Biochemist: How does a binder grip a surface where greasy side chains sit among charges of both signs? That is the problem on this putative transcriptional regulator from Burkholderiales.

The target is MNKRNLFSEMMEGFDALQAEREGKLTLKRTSLEHRPMPRLSAEEVANIRRKLNVSQQVFARQLRIEARTIANWEQGISRPNAQASILLKLVECYPELLDKIGKL

The starting binder is HSFEEKIRALAALLMEMVEDLAREAEFLRERGVSREEARRRLEEMTERYAAGLSEKDAELARSVGRDQIEEALEEFPQ

Modelled complex:
């Protein structure tokens, strides 16, 4: 049985935390969809990948996400959400994290 | 095991910081705090989160915090 990769575990944890905080904010405020959140730009994603010296396909494989998703982010078709953006900054800061995520 | 636990804790702290900055920014905006004063207060909040982190992790926290603050400040009047 394969372990869940660290990236997916962190994304799931962030999703659960976000949902809990939205519930608390809903008690005080009713509109959360327009709250500014940090999201990496297409150039920033590409720069992180190039700094790590990996192809889009290798990057996606190590993160255990689809290569199309990485390509879409780098083309500006979509942007990583706040959680993914923070995780990508973590991988940039700790390049060994990419390898550890990929070893499942 | 220890490295993965550290990264999870750091990631959770960064997300908590981002959410706190967003809430504080909206609070300051609703009270009519100027953009310049809001920036100072939000940067102080970032520094409180960065306190006690290694120099490397503190720089990461400041980078994440700076991005959130700039996004939030776009909602402020001049």
């Amino acid at each position: 049985m394969n372990k869940r990769n660290l990236f997916s575990e962190m994304m799931e944890g962030f999703d659960a935390l976000q949902a809990e905080r939205e519930g608390k904010l809903t008690l005080k405020r009713t509109s959360l969809e327009h709250r500014p959140m940090p999201r990496l730009s297409a150039e920033e994603v590409a720069n992180i990948r190039r700094k790590l010296n990996v192809s889009q396909q290798v990057f996606a494989r190590q993160l255990r996400i689809e290569a199309r998703t990485i390509a879409n982010w780098e083309q500006g078709i979509s942007r990583p959400n706040a959680q993914a953006s923070i995780l990508l900054k973590l991988v940039e800061c700790y390049p060994e994290l990419l390898d550890k995520i990929g070893k499942l | 095991h220890s490295f993965e636990e550290k990264i999870r804790a750091l990631a959770a702290l960064l997300m908590e910081m981002v959410e706190d900055l967003a809430r504080e920014a909206e609070f300051l905006r609703e009270r009519g705090v100027s953009r310049e004063e809001a920036r100072r207060r939000l940067e102080e909040m970032t520094e409180r989160y960065a306190a006690g982190l290694s120099e490397k992790d503190a720089e990461l926290a400041r980078s994440v915090g700076r991005d959130q603050i700039e996004e939030a400040l776009e909602e402020f009047p001049q």

Structural biologist: It has to cover nonpolar groups without stranding charges away from water. Every structure and binding change here comes from computation, not observation.

Biochemist: The first mutant combines Lys56Phe and Glu75Asp. Binder Lys56 touches the target's Cys93 and Tyr94, hydrogen-bonding to the Cys93 backbone, while Glu75 rests on its Pro36. Is binding lost?

Structural biologist: Yes, predicted binding declines. Phe56 keeps the packing but cannot make the hydrogen bond, and the shorter Asp75 slips off Pro36. Either could be responsible.

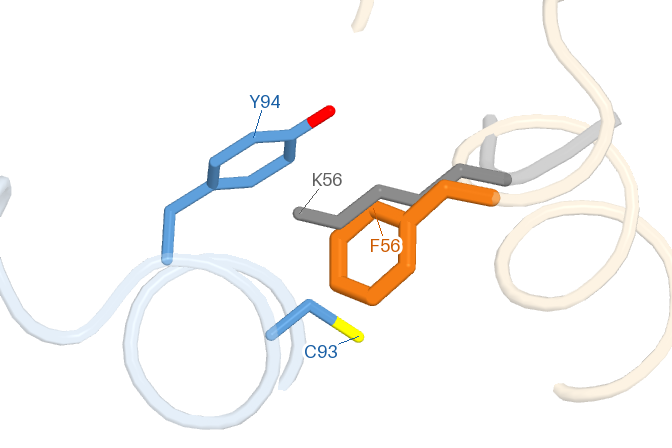
Lys56Phe beside target Cys93 and Tyr94, with the old side chain gray, the new one orange and target residues blue. Dashes in these pictures mark polar contacts in a single prediction; only those that persist from model to model count as bonds in the text.

Biochemist: Assess whether Glu4Ala with Leu60Ala damages binding. Glu4 touches target Leu6, and Leu60 lies against target Lys89, Leu90 and Cys93.

Structural biologist: It does; modelled binding suffers badly. Ala4 still meets Leu6, but Ala60 reaches only Cys93, so lost bulk at 60 is the likelier cause.

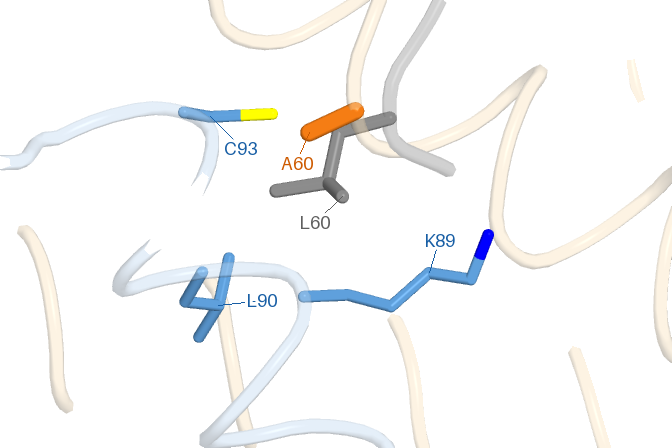
Leu60Ala with target Lys89, Leu90 and Cys93.

Biochemist: Phe3 covers the target's Tyr94, Glu96, Leu97 and Lys100, and Ala72 grazes its Pro36. Which binds more tightly, Phe3Ile with Ala72Phe or the running best?

Structural biologist: The running best, by a wide predicted margin. The binder shifts, Ile3 keeps only Tyr94, and Phe72 still just grazes Pro36. A branched chain may not replace a broad ring.

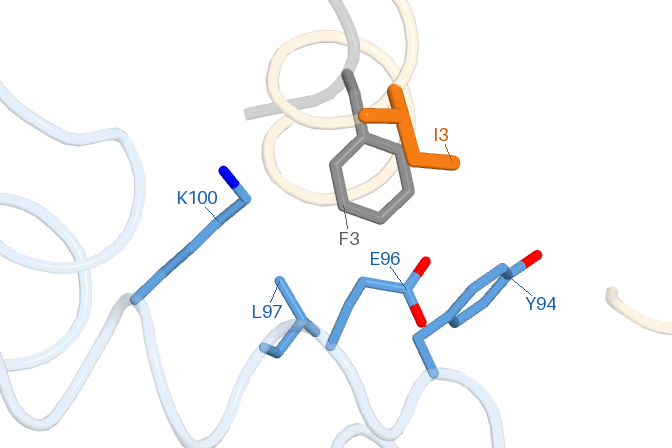
Phe3Ile with target Tyr94, Glu96, Leu97 and Lys100.

Biochemist: Phe3Leu, Lys56Ile and Leu60Glu all change residues around the target's Cys93 and Tyr94. Is binding lost?

Structural biologist: Yes, it is predicted to fall sharply, with no reliable placement of the binder. Putting a carboxylate against target Leu90 could be costly, but the swaps cannot be separated.

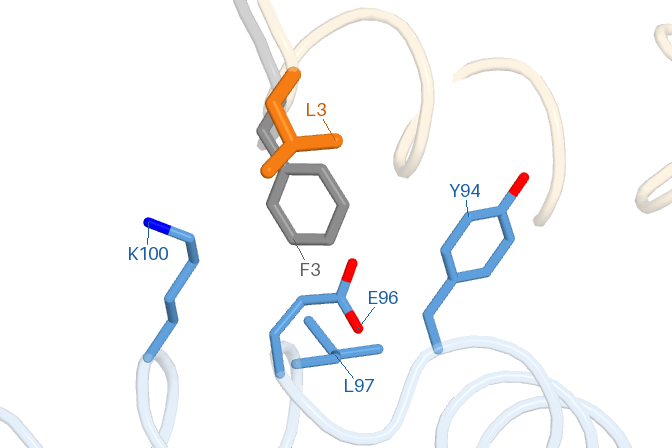
Phe3Leu laid onto the earlier pose, with target Tyr94, Glu96, Leu97 and Lys100.

Biochemist: Ala22 touches target Arg35. Asp67 forms a salt bridge with target Lys89, near target Glu44. Assess whether Ala22Leu with Asp67Glu does damage.

Structural biologist: It does; computed binding suffers. Both keep their partners, and Glu67 still faces Glu44's like charge. Binder Leu14 and Leu60 lose target Leu90, which may outweigh binder Val64 gaining Lys89.

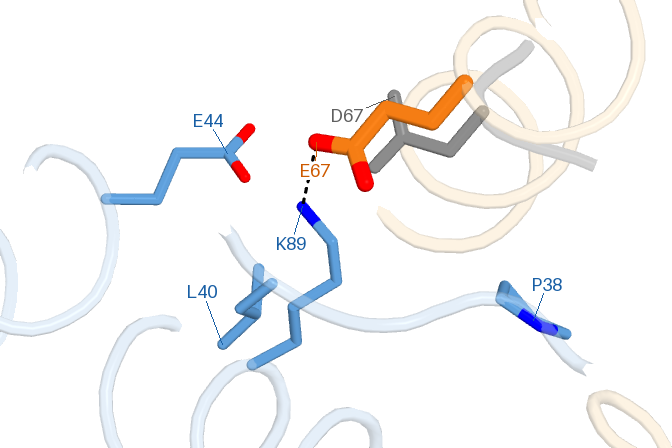
Asp67Glu with target Pro38, Leu40, Glu44 and Lys89.

Biochemist: Compare Phe3Arg alone, replacing the ring over target Tyr94 and Leu97, with the running best. Which binds more tightly?

Structural biologist: The running best, in the prediction. Arg3 keeps Tyr94 and pairs with target Glu96, but gives up Leu97 and Lys100, and nearby contacts loosen. A salt bridge apparently cannot repay that packing.

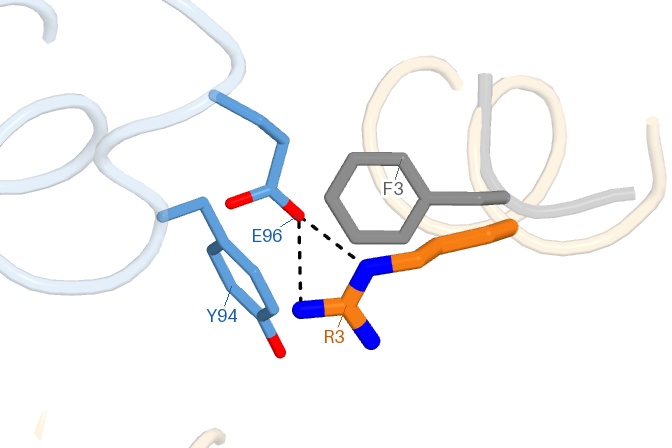
Phe3Arg with target Tyr94 and Glu96, the old binder laid onto the new pose.

Biochemist: Phe3Tyr adds a hydroxyl to that ring, and Leu60Glu replaces the leucine on target Leu90. Is binding lost?

Structural biologist: Yes, the expected loss is large, and the pose is uncertain. Both mutants containing Glu60 behave this way, which casts suspicion on it without clearing tyrosine.

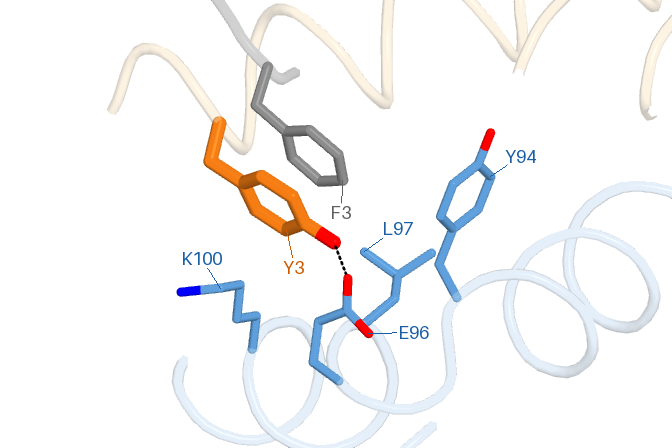
Phe3Tyr with target Tyr94, Glu96, Leu97 and Lys100.

Biochemist: Assess whether Ile7Pro, Asp67Arg and Gln68Asn together do damage. Ile7 touches target Met10, Tyr94 and Leu97, Asp67 pairs with its Lys89, and Gln68 meets its Pro38 and hydrogen-bonds to its Pro36 backbone.

Structural biologist: They do; predicted binding suffers greatly, and no trustworthy pose emerges. Proline may disrupt the binder's first helix, though the other swaps could contribute.

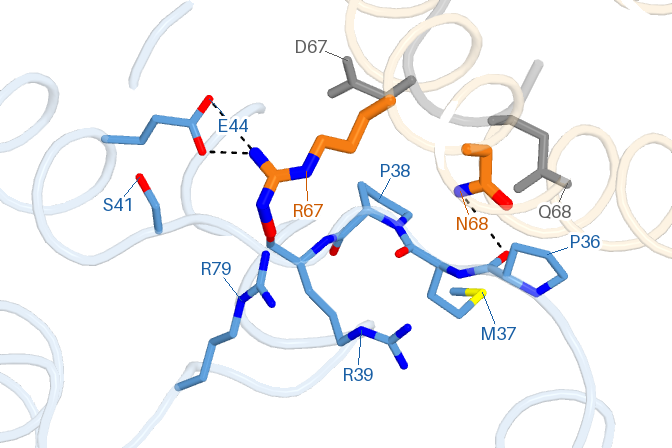
Asp67Arg and Gln68Asn with the target's Pro36 to Arg39, Ser41, Glu44 and Arg79.

Biochemist: Leu60Met and Glu75Asn alter the residues on target Leu90 and Pro36, respectively. Does this mutant or the running best bind more tightly?

Structural biologist: The running best is predicted to. Met60 keeps leucine's partners, but Asn75 leaves Pro36, as aspartate did. Contacts elsewhere come and go, so the cause is unclear.

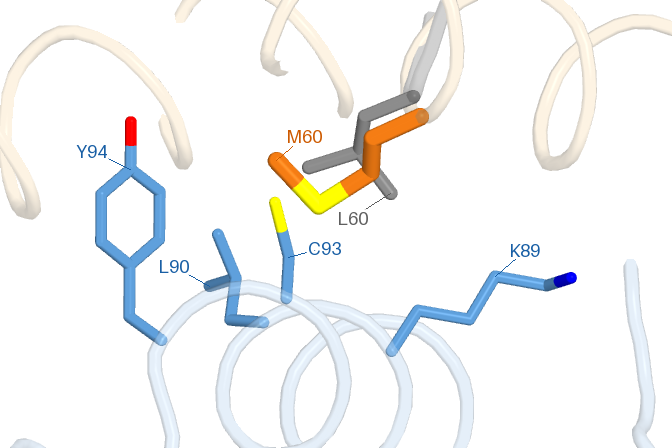
Leu60Met with target Lys89, Leu90, Cys93 and Tyr94.

Biochemist: Asp67Ile removes the acid that pairs with target Lys89 near target Glu44. Is binding lost?

Structural biologist: No, predicted binding is gained, and this becomes the running best. Ile67 lies against Lys89 and target Pro38, while binder Val64 picks up Lys89 and Gln68 reaches target Met37. Nonpolar contact and relief from Glu44's repulsion probably outweigh the salt bridge.

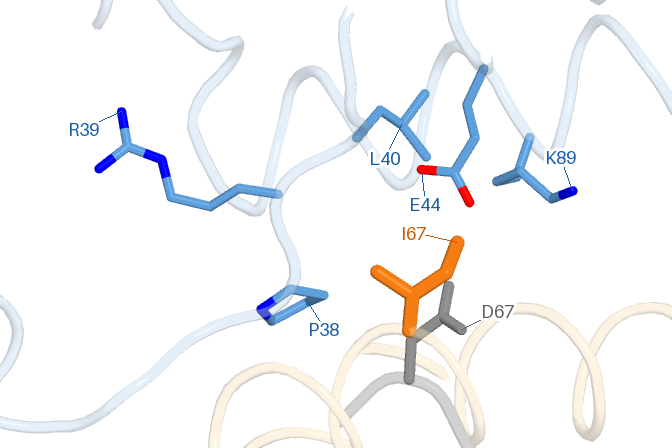
Asp67Ile with target Pro38, Arg39, Leu40, Glu44 and Lys89.

Biochemist: With Ile67 in place, assess whether Lys56Tyr, at the contact with target Cys93 and Tyr94, damages binding.

Structural biologist: It does; modelled binding suffers. Tyr56 keeps both the packing and the backbone hydrogen bond, so the contacts don't explain it.

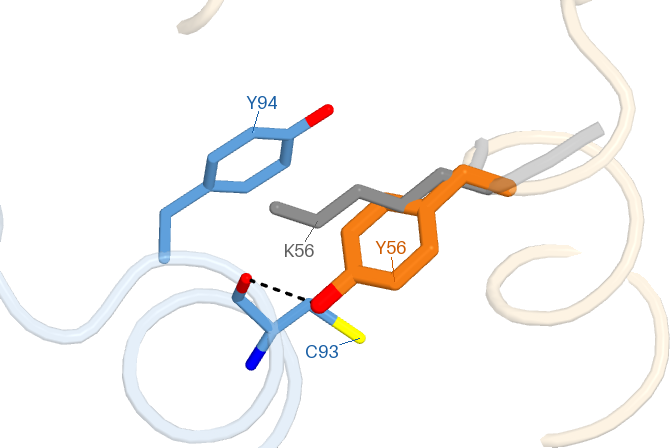
Lys56Tyr with target Cys93 and Tyr94.

Biochemist: Phe3 and Ile7 pack against target Tyr94, and Asp57 hydrogen-bonds to it. Which binds more tightly, a mutant with Phe3Lys, Ile7Val and Asp57Gly, or the running best?

Structural biologist: The running best, by far, in the prediction. The mutant has no dependable pose, perhaps because so much of Tyr94's surroundings changes at once.

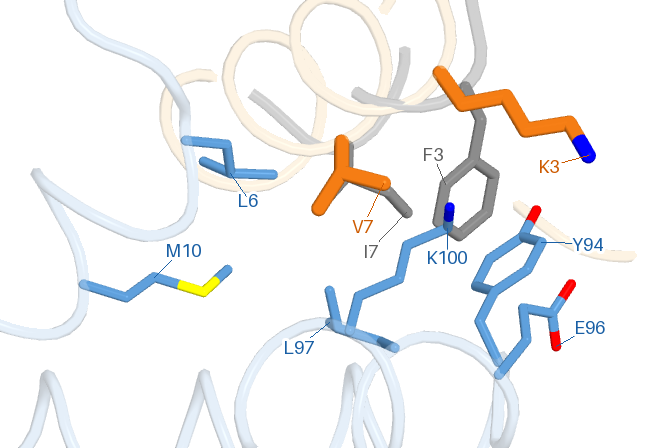
Ile7Val and Phe3Lys laid onto the earlier pose, with target Leu6, Met10, Tyr94, Glu96, Leu97 and Lys100.

Biochemist: Is binding lost with Phe3Glu, Lys6Arg and Ile67Asp? Phe3 and Lys6 both meet target Tyr94, and Ile67 touches target Pro38 and Lys89.

Structural biologist: Yes, computed binding drops steeply. Arg6 keeps only a hydrogen bond to Tyr94. Glu3 and Asp67 pair with target Lys100 and Lys89, but sit near its Glu96 and Glu44. Each acid seems to trade packing for attraction offset by repulsion.

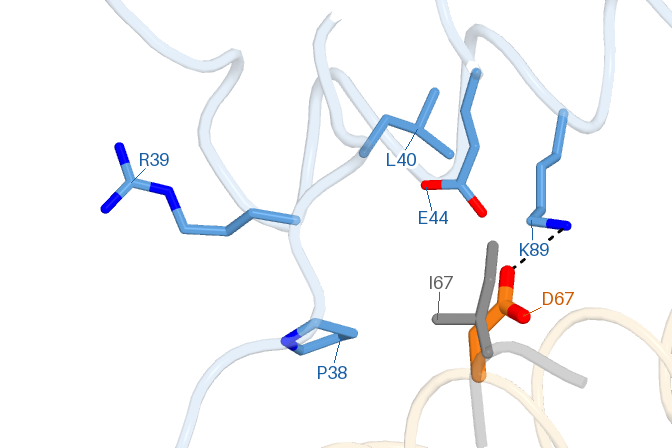
Ile67Asp with target Pro38, Arg39, Leu40, Glu44 and Lys89.

Biochemist: Assess whether Met15Gln with Leu21Met does damage. Met15 now only brushes target Ile86, and Leu21 has no lasting contact.

Structural biologist: It doesn't; predicted binding improves, and both swaps join the running best. Gln15 skims target Gln83 and Ile86, Met21 stays clear, and binder Ala72 settles on target Pro36. These small changes offer no clear explanation.

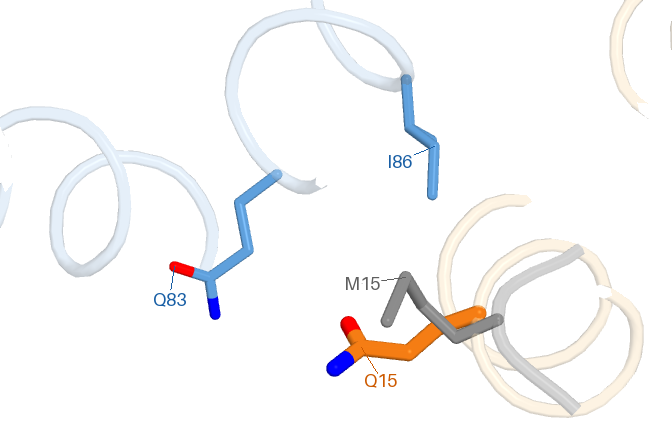
Met15Gln with target Gln83 and Ile86.

Biochemist: Ile7 now touches the target's Leu6, Met10, Tyr94 and Leu97. Which binds more tightly, Ile7Leu or the running best?

Structural biologist: The running best, as modelled. Leu7 loses Met10, and farther off, binder Glu26 loses its salt bridge to target Arg35. The isomers are similarly greasy, so shape probably matters.

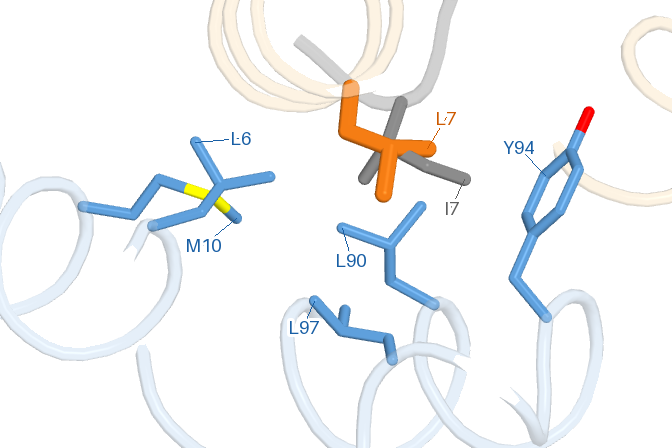
Ile7Leu with target Leu6, Met10, Leu90, Tyr94 and Leu97.

Biochemist: Arg8 touches target Leu6 and pairs with its Glu9, while Ser63 hydrogen-bonds to its Lys89. Is binding lost with Arg8Gln and Ser63Lys?

Structural biologist: Yes, the predicted decline is large. Gln8 keeps only Leu6, Lys63 presses on Lys89 without the hydrogen bond, and the binder repositions. Losing the ion pair and crowding lysines together could both hurt.

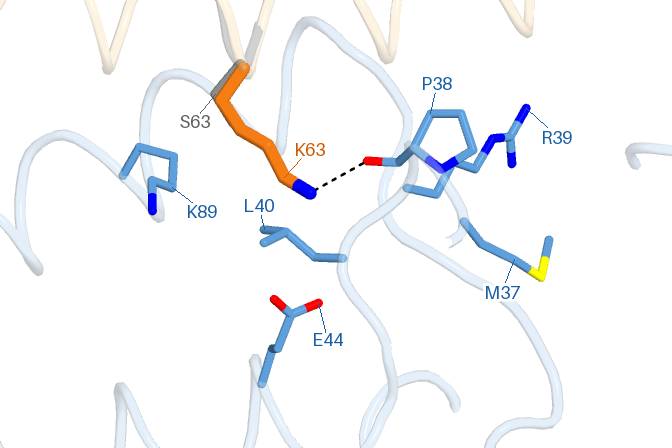
Ser63Lys with target Met37 to Leu40, Glu44 and Lys89, the old binder laid onto the new pose.

Biochemist: Assess whether Phe3His, changing the ring on target Tyr94, Glu96 and Lys100, damages binding.

Structural biologist: It does; expected binding suffers. His3 keeps Tyr94 and hydrogen-bonds to Glu96, but loses Lys100. As with arginine, a polar bond seems a poor substitute for broad packing.

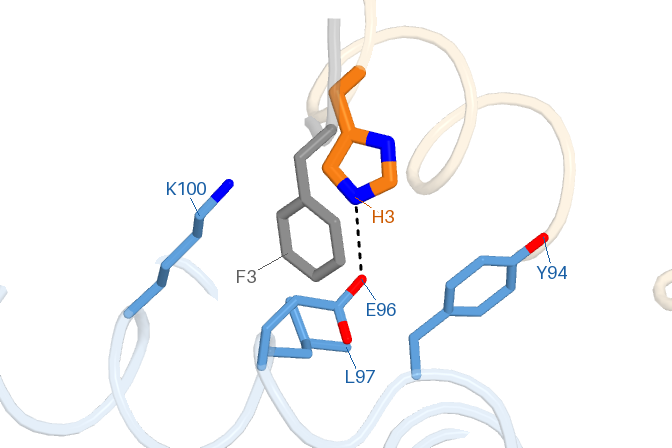
Phe3His with target Tyr94, Glu96, Leu97 and Lys100.

Biochemist: Ile7Val trims the side chain between target Met10 and Leu97, and Ala72Lys replaces the methyl on its Pro36. Does this mutant or the running best bind more tightly?

Structural biologist: The running best, with a large predicted lead. The pose moves, Val7 retains only Leu97, and Lys72 finds no stable partner. Both swaps shed packing, so either may be to blame.

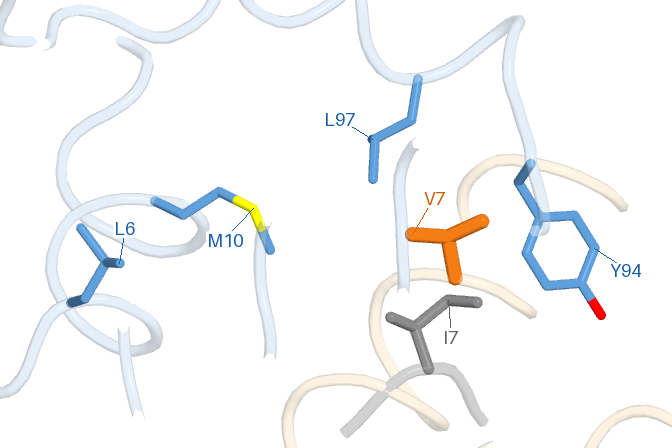
Ile7Val with target Leu6, Met10, Tyr94 and Leu97.

Biochemist: Is binding lost with Ala22Gly, Glu70Arg and Glu75Leu? Ala22 lightly touches the target's Arg35 to Met37, Glu75 brushes its His34 and Pro36, and Glu70 has no regular partner.

Structural biologist: No, predicted binding is gained, and all three swaps are kept. Arg70 pairs with target Glu44 and hydrogen-bonds to its Arg39 backbone, despite its Arg79 nearby. Leu75 packs against Pro36, Gly22 only skims the loop, and binder Glu26 gains contact with Arg35. The charge reversal plausibly helps, but no swap is isolated.

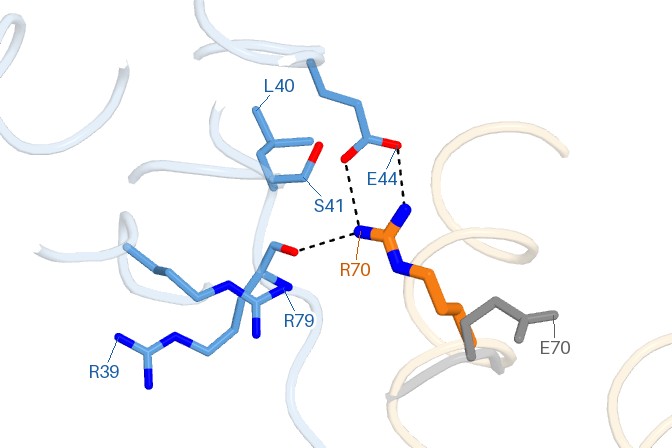
Glu70Arg with target Arg39, Leu40, Ser41, Glu44 and Arg79.

Biochemist: Which design is best overall?

Structural biologist: That one, carrying Met15Gln, Leu21Met, Ala22Gly, Asp67Ile, Glu70Arg and Glu75Leu. It is predicted to bind far better than the start, with a confidently modelled interface.

Its sequence is HSFEEKIRALAALLQEMVEDMGREAEFLRERGVSREEARRRLEEMTERYAAGLSEKDAELARSVGRIQIREALELFPQ

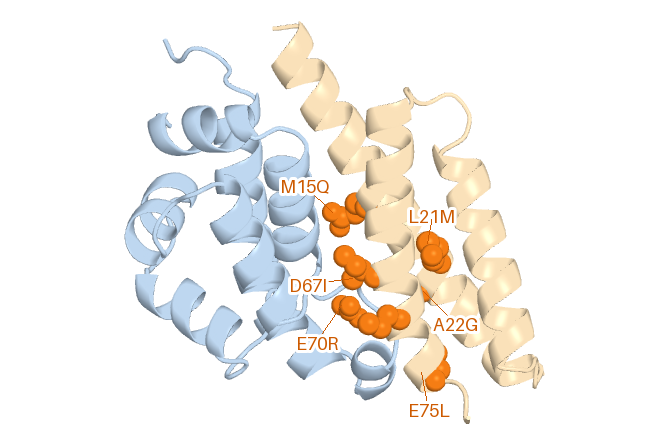
The final complex, target pale blue and binder pale orange, with side chains that differ from the start as orange spheres.

Biochemist: So what does this target want from a binder?

Structural biologist: The predictions favor a nonpolar core: binder Phe3 and Ile7 against target Tyr94 and Leu97, Leu10 and Leu14 on its Leu90, Leu60 by its Cys93, and Ile67 between its Pro38 and Lys89. Around that, they keep binder Lys56, Asp57, Ser63 and Gln68 as hydrogen-bonding partners. Less certainly, they favor arginine at 70 facing target Glu44 and leucine at 75 on its Pro36.

They disfavor polar replacements for Phe3, reshaping Ile7, aromatic rings at 56, an acid at 67 and, judging from combined swaps, a small or acidic residue at 60. At positions 3 and 67, broad packing is predicted to be worth more than a salt bridge.